# Designing a nanobody against a Uma2 family endonuclease

Target, a Uma2 family endonuclease from Eubacteriales: MSTAVDYKHYREEIIDGKVYYMSPSANPIHGRIIGNVYYVFKSYLKGKTCQVFTDTIDVYLDDKKEDRVIPDVSVLCNKDCFTNRGYEGVPSLVVEVLSPTSVSRDRKIKFNLYEKYGVKEYWIIDPVNKVLEQYVLIDGKYSLEGIFVKLEEYDKERINENEISEFKSSFKTSIFDELVVAVDDIFE

Starting nanobody, numbered sequentially rather than by an antibody scheme: DVQLVESGGGVVQPGGSLRLSCVASGYSVEDMYMGWYRQAPGKEREKVAHISSYGVTNYADSAKGRFTISRDESKNTVYLQMNSLRPEDTAAYYCRAIAIFRSGIYWGQGTLVTVSS

In silico complex, binder last:
């Protein structure tokens, strides 16, 4: 009888009908970044129709239930898609915070999945390097709109002064014209 | 540790082409945010092109339509194909990488491109 990993406390994702188990995060920085992202959107969305969720909602991307995800953060803008099981529709924006167990193939599968279903904006956050990649859907394909890095004082000492000016401190989403996101607020 | 080595620079006439190579070691280019930058004498270093770990490309306005960034995962190499070169493209060209789950920013030593008639 095996005493290997017990998945009963893991959340399941289904991609192309295959089951993927989400390991629990042990890294408090992962959870803190999720909370910071949530707060940025929640504060902006107060009194507005879109809603923001963390990893507590299942998102069903298709009617056949072959593509079901649990994004780290999702911005959900169609109130008619909320059901007692979660959200049955395509999010306007998804954020995934990478974990040390992420493998390149699994990350590419998710990237292609969100592009396929037409998620308008996709953020991929590396908590170790403090890098945010912002992808925006243009004509059915993701374009890399920006890459944003929080520079620590140690990093600033290691790079040339003229390189620092290329690192923007804030950016806008493609889905909300009036929201300005401070990079420091994400990685605080 | 991650190391980046550029090659392919040289002297070329206006209208010519060059292909720059950036060979990475110590980490897979599939797990890197990589790009080409350039710095002309007396000017700030500027982005030329980026390629994400997912293969999505982005170009500076000055490079669009003339330059192509690509990667060959089997050789662990990122390329910059530069066509229709102009004298204003004269610069030192640098490869930069940010490795997923590695701290820091990695640069190559640069390769010089001179476009002169």
């Amino acid at each position: 009888m095996s005493t290997a990993v017990d998945y009963k406390h893991y959340r399941e994702e289904i991609i192309d009908g295959k089951v993927y188990y989400m390991s629990p995060s042990a890294n408090p920085i992962h959870g803190r970044i999720i909370g910071n992202v949530y707060y940025v959107f929640k504060s902006y969305l107060k009194g507005k129709t879109c809603q923001v969720f963390t990893d507590t909602i299942d998102v069903y991307l298709d009617d056949k239930k072959e593509d079901r995800v649990i994004p780290d953060v999702s911005v959900l803008c169609n109130k008619d898609c909320f059901t007692n099981r979660g959200y049955e529709g395509v999010p306007s924006l998804v954020v995934e915070v990478l974990s040390p167990t992420s493998v390149s193939r699994d990350r590419k599968i998710k990237f292609n999945l969100y592009e396929k279903y037409g998620v308008k904006e996709y953020w991929i956050i590396d908590p170790v390097n403090k890098v945010l990649e912002q992808y925006v859907l243009i004509d059915g394909k993701y374009s890399l709109e920006g890459i944003f890095v929080k520079l620590e004082e140690y990093d600033k000492e290691r790079i040339n002064e003229n390189e620092i000016s290329e690192f923007k401190s804030s950016f806008k989403t493609s889905i909300f014209d009036e929201l300005v996101v401070a990079v420091d607020d994400i990685f605080e | 540790d991650v190391q980046l080595v550029e090659s392919g620079g040289g002297v070329v006439q206006p209208g010519g082409s060059l292909r720059l190579s950036c060979v990475a070691s110590g980490y897979s280019v599939e797990d890197m945010y990589m790009g080409w930058y350039r710095q002309a004498p007396g000017k700030e270093r500027e982005k030329v092109a980026h390629i994400s770990s997912y293969g999505v490309t982005n170009y500076a306005d000055s490079a669009k339509g003339r330059f192509t960034i690509s990667r060959d995962e089997s050789k662990n190499t990122v390329y910059l194909q530069m066509n229709s070169l102009r004298p204003e493209d004269t610069a030192a060209y640098y490869c930069r990488a940010i490795a997923i789950f590695r701290s820091g920013i990695y640069w190559g030593q640069g390769t010089l491109v001179t476009v002169s008639s």

Nothing here is measured: every structure and every effect on binding is a computed prediction.

## 1. Position 100

Q: The binder's Ile100, in CDR3, rests against the target's Leu98. Is predicted binding tighter or looser with serine in its place?

A: Looser. The mutant has no reliable pose. Small, polar serine probably cannot replace isoleucine's nonpolar contact, and the starting design stays.

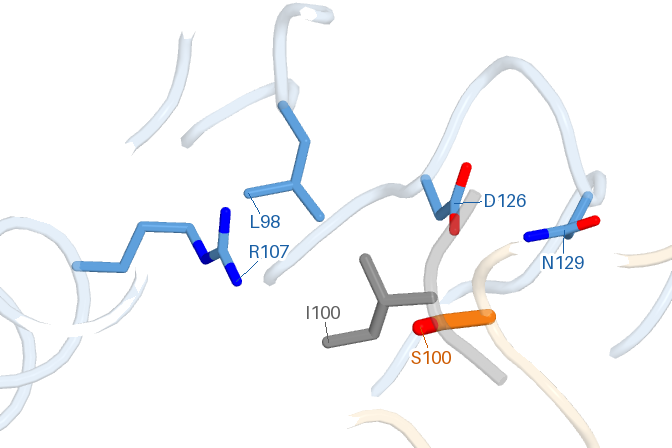
Serine in place of Ile100 near target Leu98, Arg107, Asp126 and Asn129, with the old side chain gray, the new one orange and target residues blue. Dashes in these pictures mark polar contacts in a single prediction; a bond that most other predictions lack is treated as absent in the text.

## 2. Position 99

Q: The binder's Ala99 makes a backbone hydrogen bond to the target's Asn129. Is valine in its place a predicted improvement or a regression?

A: An improvement, and Val99 is carried forward. The hydrogen bond remains, and the binder's His50 now meets the target's Ile147. Valine adds no contact itself, but its branched side chain may steady the extended backbone of CDR3.

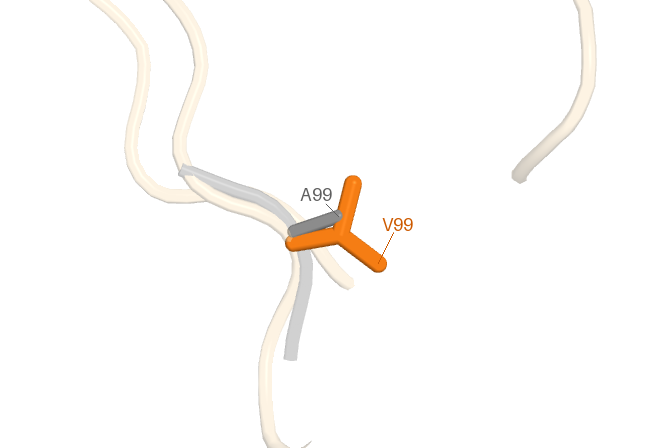
Valine in place of Ala99, with no target residue close enough to draw.

## 3. Position 52

Q: The binder's Ser52, in CDR2, hydrogen-bonds to the target's Tyr135. Would leucine in its place be expected to disrupt binding?

A: Yes, predicted binding suffers, and the pose becomes uncertain. Leucine lacks the hydroxyl for that bond and may be too bulky here. Ser52 stays.

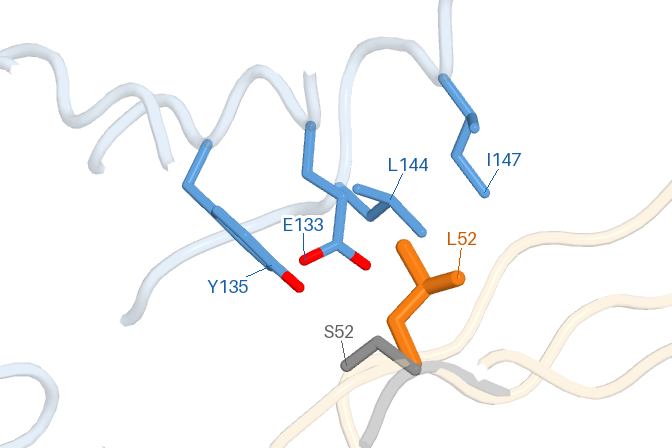
Leucine in place of Ser52, laid onto the earlier pose, near target Glu133, Tyr135, Leu144 and Ile147.

## 4. Positions 58 and 104

Q: The binder's Asn58 lies against the target's Leu144 and hydrogen-bonds to its backbone, while Gly104 makes a backbone hydrogen bond to the target's Asn129. Is modelled binding tighter or looser with tyrosine in place of Asn58 and alanine in place of Gly104?

A: Looser, so neither is kept. No dependable pose emerges. The ring may be too large, or CDR3 may need glycine's flexibility; this mutant cannot separate the two.

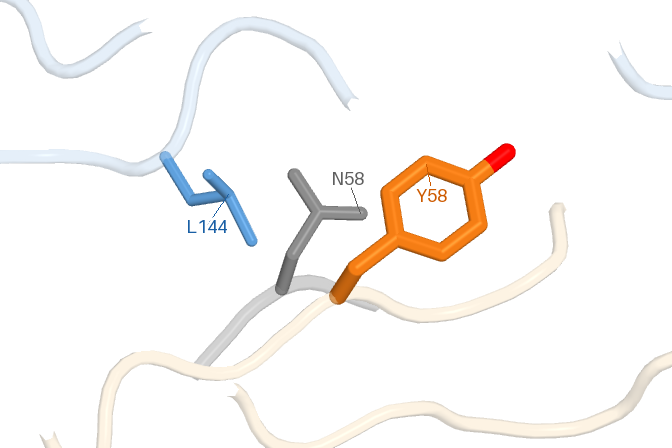
Tyrosine in place of Asn58, beside target Leu144.

## 5. Positions 30 and 31

Q: In CDR1, the binder's Glu30 and Asp31 form salt bridges with the target's Lys108 and Arg107, respectively. Do leucine in place of Glu30 and glutamate in place of Asp31 predict an improvement or a regression?

A: A large regression, with no trustworthy pose, and both are dropped. Leucine removes one negative charge and glutamate moves the other outward, which may spoil the match to this basic helix.

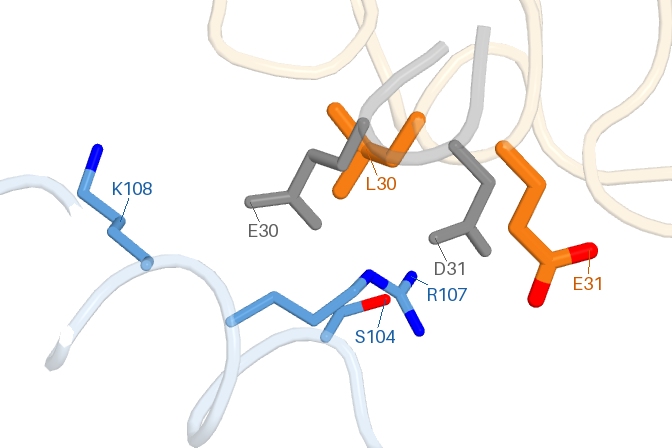
Leucine in place of Glu30 and glutamate in place of Asp31, near target Ser104, Arg107 and Lys108.

## 6. Positions 99 and 104

Q: The binder's Val99 and Gly104 both hydrogen-bond through their backbones to the target's Asn129. Would isoleucine in place of Val99 and serine in place of Gly104 disrupt predicted binding?

A: Yes, and both are discarded. The pose is uncertain. Both mutants that replace Gly104 fare worse, hinting that the loop needs glycine, but each carries a second mutation.

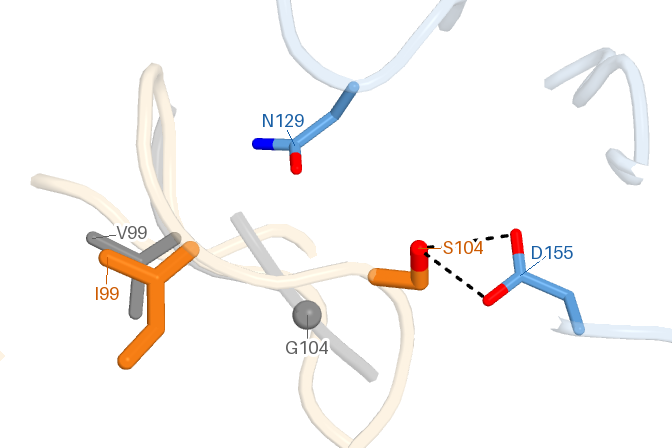
Isoleucine in place of Val99 and serine in place of Gly104, near target Asn129 and Asp155.

## 7. Positions 56 and 101

Q: The binder's Val56 nestles among the target's Phe111, Tyr135, Ser143 and Leu144. Its Phe101 covers target Leu98, Ser99, Pro100, Pro127 and Val128, with a backbone hydrogen bond to Asp126. Is predicted binding tighter or looser with alanine in place of Val56 and glycine in place of Phe101?

A: Looser, and neither is kept. Ala56 reaches only Tyr135, and Gly101 merely grazes Asp126, Val128 and Asn129. Uncovering two largely nonpolar patches is the likely cost, though their shares are unknown.

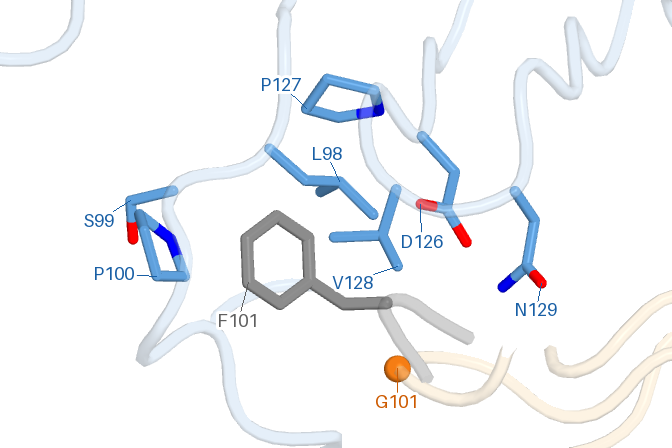
Glycine in place of Phe101, near target Leu98, Ser99, Pro100 and Asp126 through Asn129.

## 8. Position 30

Q: The binder's Glu30 pairs with the target's Lys108. Is leucine in its place, now alone, a computed improvement or a regression?

A: A regression, without a reliable pose, so Glu30 stays. Losing the charge probably hurts. The drop is smaller than in mutant 5, suggesting that glutamate in place of Asp31 does additional harm there.

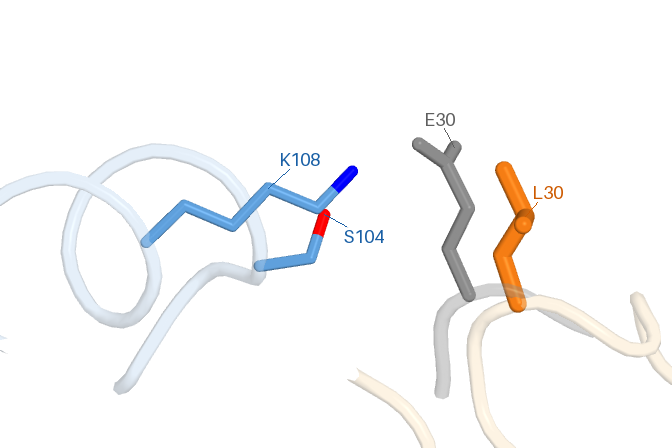
Leucine in place of Glu30, near target Ser104 and Lys108.

## 9. Positions 54 and 56

Q: The binder's Tyr54 hydrogen-bonds to the target's Arg107 and lies against it, Lys108, Phe111, Ile124 and Tyr135. Nearby, Val56 covers target Phe111, Tyr135, Ser143 and Leu144. Would aspartate in place of Tyr54 and alanine in place of Val56 be expected to disrupt binding?

A: Yes, predicted binding falls sharply, and both are dropped. The model finds no convincing pose. Shortening both side chains may leave Phe111 and Tyr135 uncovered, even though aspartate's charge suits the basic residues nearby.

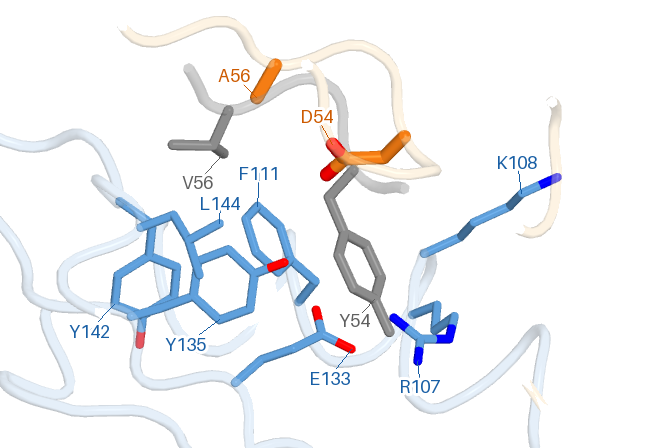
Aspartate in place of Tyr54 and alanine in place of Val56, near target Arg107, Lys108, Phe111, Tyr135 and Leu144.

## 10. Position 53

Q: The binder's Ser53 only brushes the target's Arg107. Is modelled binding tighter or looser with arginine in its place?

A: Much looser, with no settled pose, so Ser53 stays. A long side chain probably lacks room here, and its positive charge could also repel Arg107.

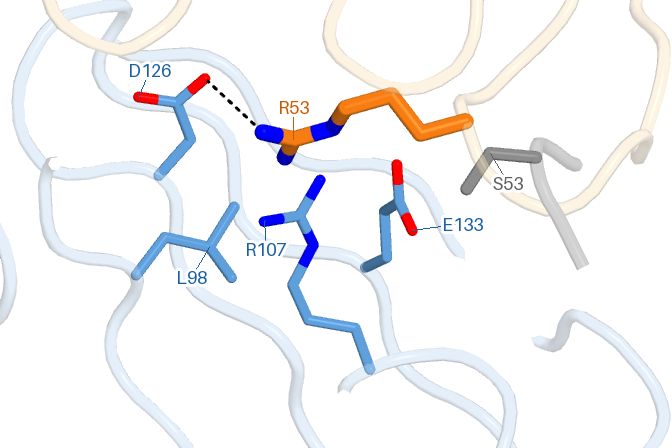
Arginine in place of Ser53, near target Leu98, Arg107, Asp126 and Glu133.

## 11. Position 58

Q: The binder's Asn58 touches the target's Leu144 and hydrogen-bonds to its backbone. Is leucine in its place a predicted improvement or a regression?

A: A large improvement, and Leu58 joins the best design so far. Yet it only skims Leu144 and Ile147, and the binder's Tyr37, His50 and Ile98 lose contact with target Glu166, Ile147 and Val131, respectively. A medium-sized nonpolar residue may suit these greasy neighbours, but the contacts do not explain the gain.

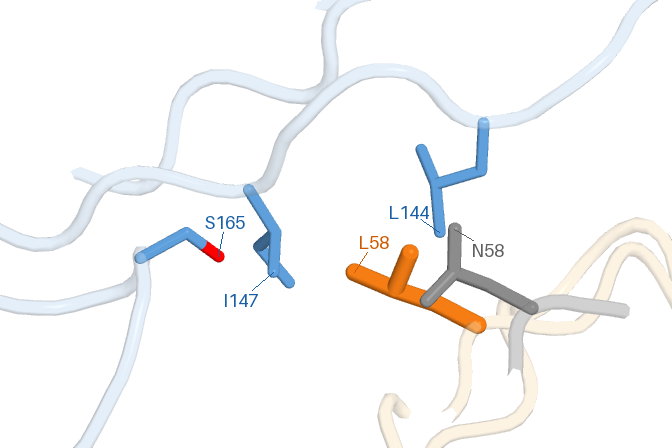
Leucine in place of Asn58, near target Leu144, Ile147 and Ser165.

## 12. Position 100

Q: In the best design so far, the binder's Ile100 leans on the target's Arg107. Would glutamate in its place disrupt predicted binding?

A: Yes, and Ile100 stays. Glu100 forms a salt bridge with Arg107 but also sits near the target's Glu133. Repulsion and the loss of nonpolar bulk may outweigh the new bridge.

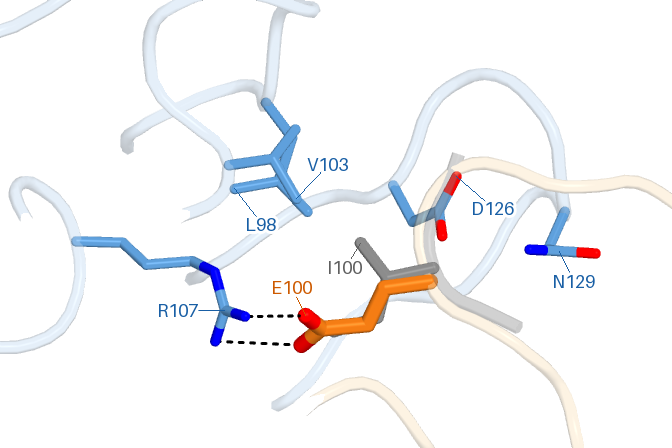
Glutamate in place of Ile100, near target Leu98, Arg107, Asp126 and Asn129.

## 13. Position 100

Q: Is predicted binding tighter or looser with glutamine in place of the binder's Ile100, which rests on the target's Arg107?

A: Much looser, so it is set aside. Gln100 hydrogen-bonds to Arg107, and the binder's Tyr37, Arg45 and His50 gain contacts, but its Phe101 loses the target's Pro127 and Val128. Serine, glutamate and glutamine all fare worse than isoleucine, so nonpolar shape probably matters more here than polar bonds.

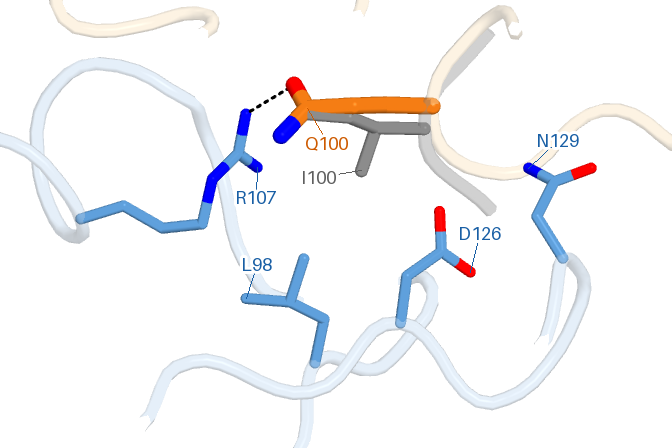
Glutamine in place of Ile100, near target Leu98, Arg107, Asp126 and Asn129.

## 14. Positions 54 and 101

Q: The binder's Tyr54 hydrogen-bonds to the target's Arg107 and also touches Lys108, Phe111, Ile124 and Tyr135. Its Phe101 covers target Leu98 to Pro100, Pro127 and Val128, with a backbone bond to Asp126. Do glutamate in place of Tyr54 and leucine in place of Phe101 predict an improvement or a regression?

A: An improvement, and both are carried forward. Glu54 keeps tyrosine's neighbours and forms a salt bridge with Arg107, while Leu101 retains Leu98, Pro127, Val128 and the Asp126 bond. The binder's His50 regains target Ile147, and its Ser52 settles against Tyr135 and Leu144. Glutamate, longer than aspartate, may supply both charge and packing, but neither mutation can be credited alone.

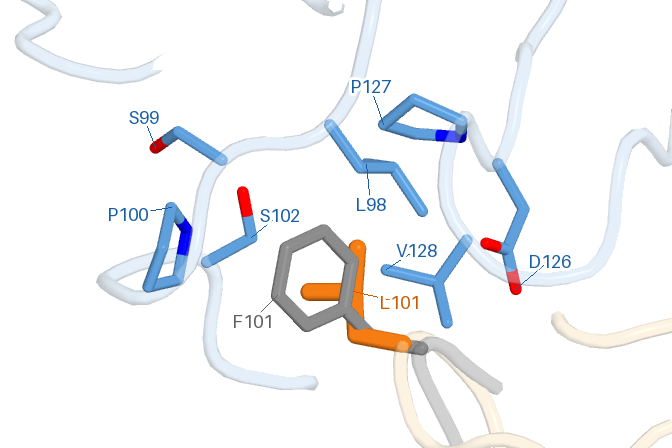
Leucine in place of Phe101, near target Leu98, Pro100, Asp126, Pro127 and Val128.

## 15. Positions 53 and 101

Q: The binder's Ser53 now hydrogen-bonds to the target's Glu133 through both backbone and side chain. Its Leu101 touches target Leu98, Pro127 and Val128, with a backbone bond to Asp126. Would glutamine in place of Ser53 and proline in place of Leu101 disrupt modelled binding?

A: Yes, severely, and neither is kept. No credible pose results. Glutamine may crowd Glu133, and proline has no backbone NH to offer Asp126; either could be responsible.

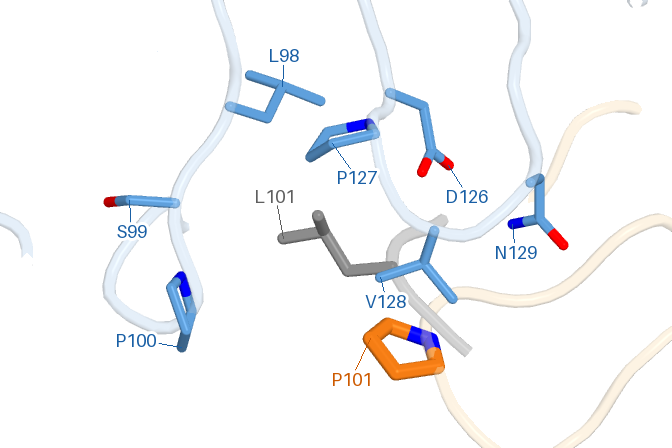
Proline in place of Leu101, laid onto the earlier pose, near target Leu98, Pro100, Asp126, Pro127 and Val128.

## 16. Position 52

Q: The binder's Ser52 hydrogen-bonds to the target's Tyr135 and sits against it and Leu144. Is predicted binding tighter or looser with tyrosine in its place?

A: Much looser, so Ser52 stays. Tyr52 meets Leu144 and Ile147 but loses Tyr135. The binder's Ser53 shifts onto target Arg107 and Phe111, while its Glu30 and Asp31 lose their bonds to Arg107, and its Tyr33 leaves Glu133. As with leucine, bulk seems to unseat a closely fitted loop.

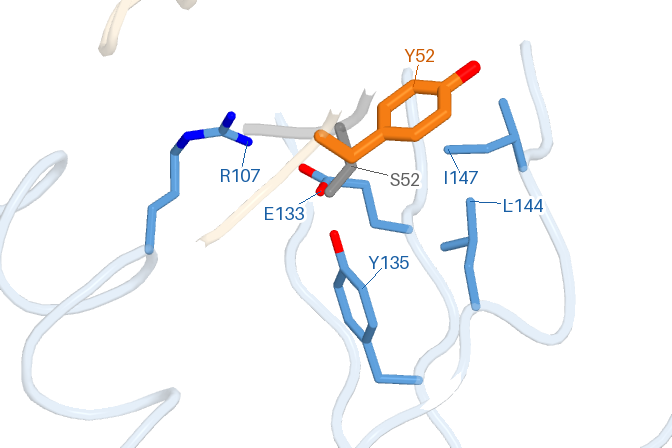
Tyrosine in place of Ser52, near target Arg107, Glu133, Tyr135, Leu144 and Ile147.

## 17. Position 53

Q: The binder's Ser53 hydrogen-bonds to the target's Glu133. Is glutamine in its place, now alone, a computed improvement or a regression?

A: A large regression, with an uncertain pose, and Ser53 stays. Neutral glutamine and charged arginine both fare badly, pointing to size as the problem. This mutation could also account for mutant 15, leaving proline's effect unknown.

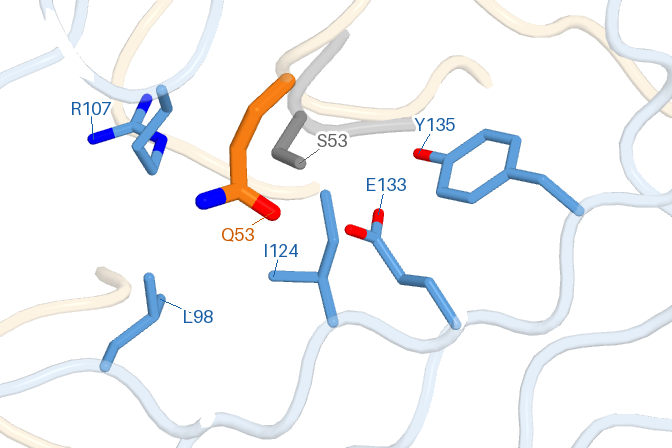
Glutamine in place of Ser53, laid onto the earlier pose, near target Arg107, Ile124, Glu133 and Tyr135.

## What this target wants from a binder

The best design overall is mutant 14, with glutamate in place of Tyr54, leucine in place of Asn58, valine in place of Ala99 and leucine in place of Phe101. It is predicted to bind far better than the start, with a confidently modelled interface.

Final sequence: DVQLVESGGGVVQPGGSLRLSCVASGYSVEDMYMGWYRQAPGKEREKVAHISSEGVTLYADSAKGRFTISRDESKNTVYLQMNSLRPEDTAAYYCRAIVILRSGIYWGQGTLVTVSS

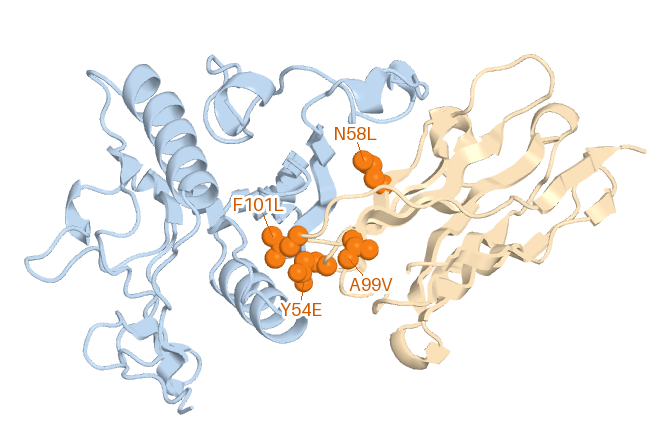
The final complex, with the target pale blue, the binder pale orange and side chains that differ from the start as orange spheres.

The predictions favor acidic binder residues facing the target's Arg107 and Lys108: Glu30, Asp31 and probably Glu54. They favor small serines at binder positions 52 and 53, bonded to target Tyr135 and Glu133. Nonpolar side chains suit the flanking positions, with Val56 near target Phe111 and Leu58 against target Leu144 and Ile164.

In CDR3, they favor Val99, whose backbone binds target Asn129, a nonpolar Ile100, and a nonpolar residue at 101 that covers target Leu98, Pro127 and Val128. The binder's Tyr33 also bonds to target Asp126, and its Tyr37, Lys47 and Arg96 engage Glu166, though no mutant tests these.

The predictions argue against bulk at 52 or 53, polar residues at 100 and losing the charge at 30. Shrinking Val56 and replacing Gly104 also look unfavorable, although both appear only in double mutants.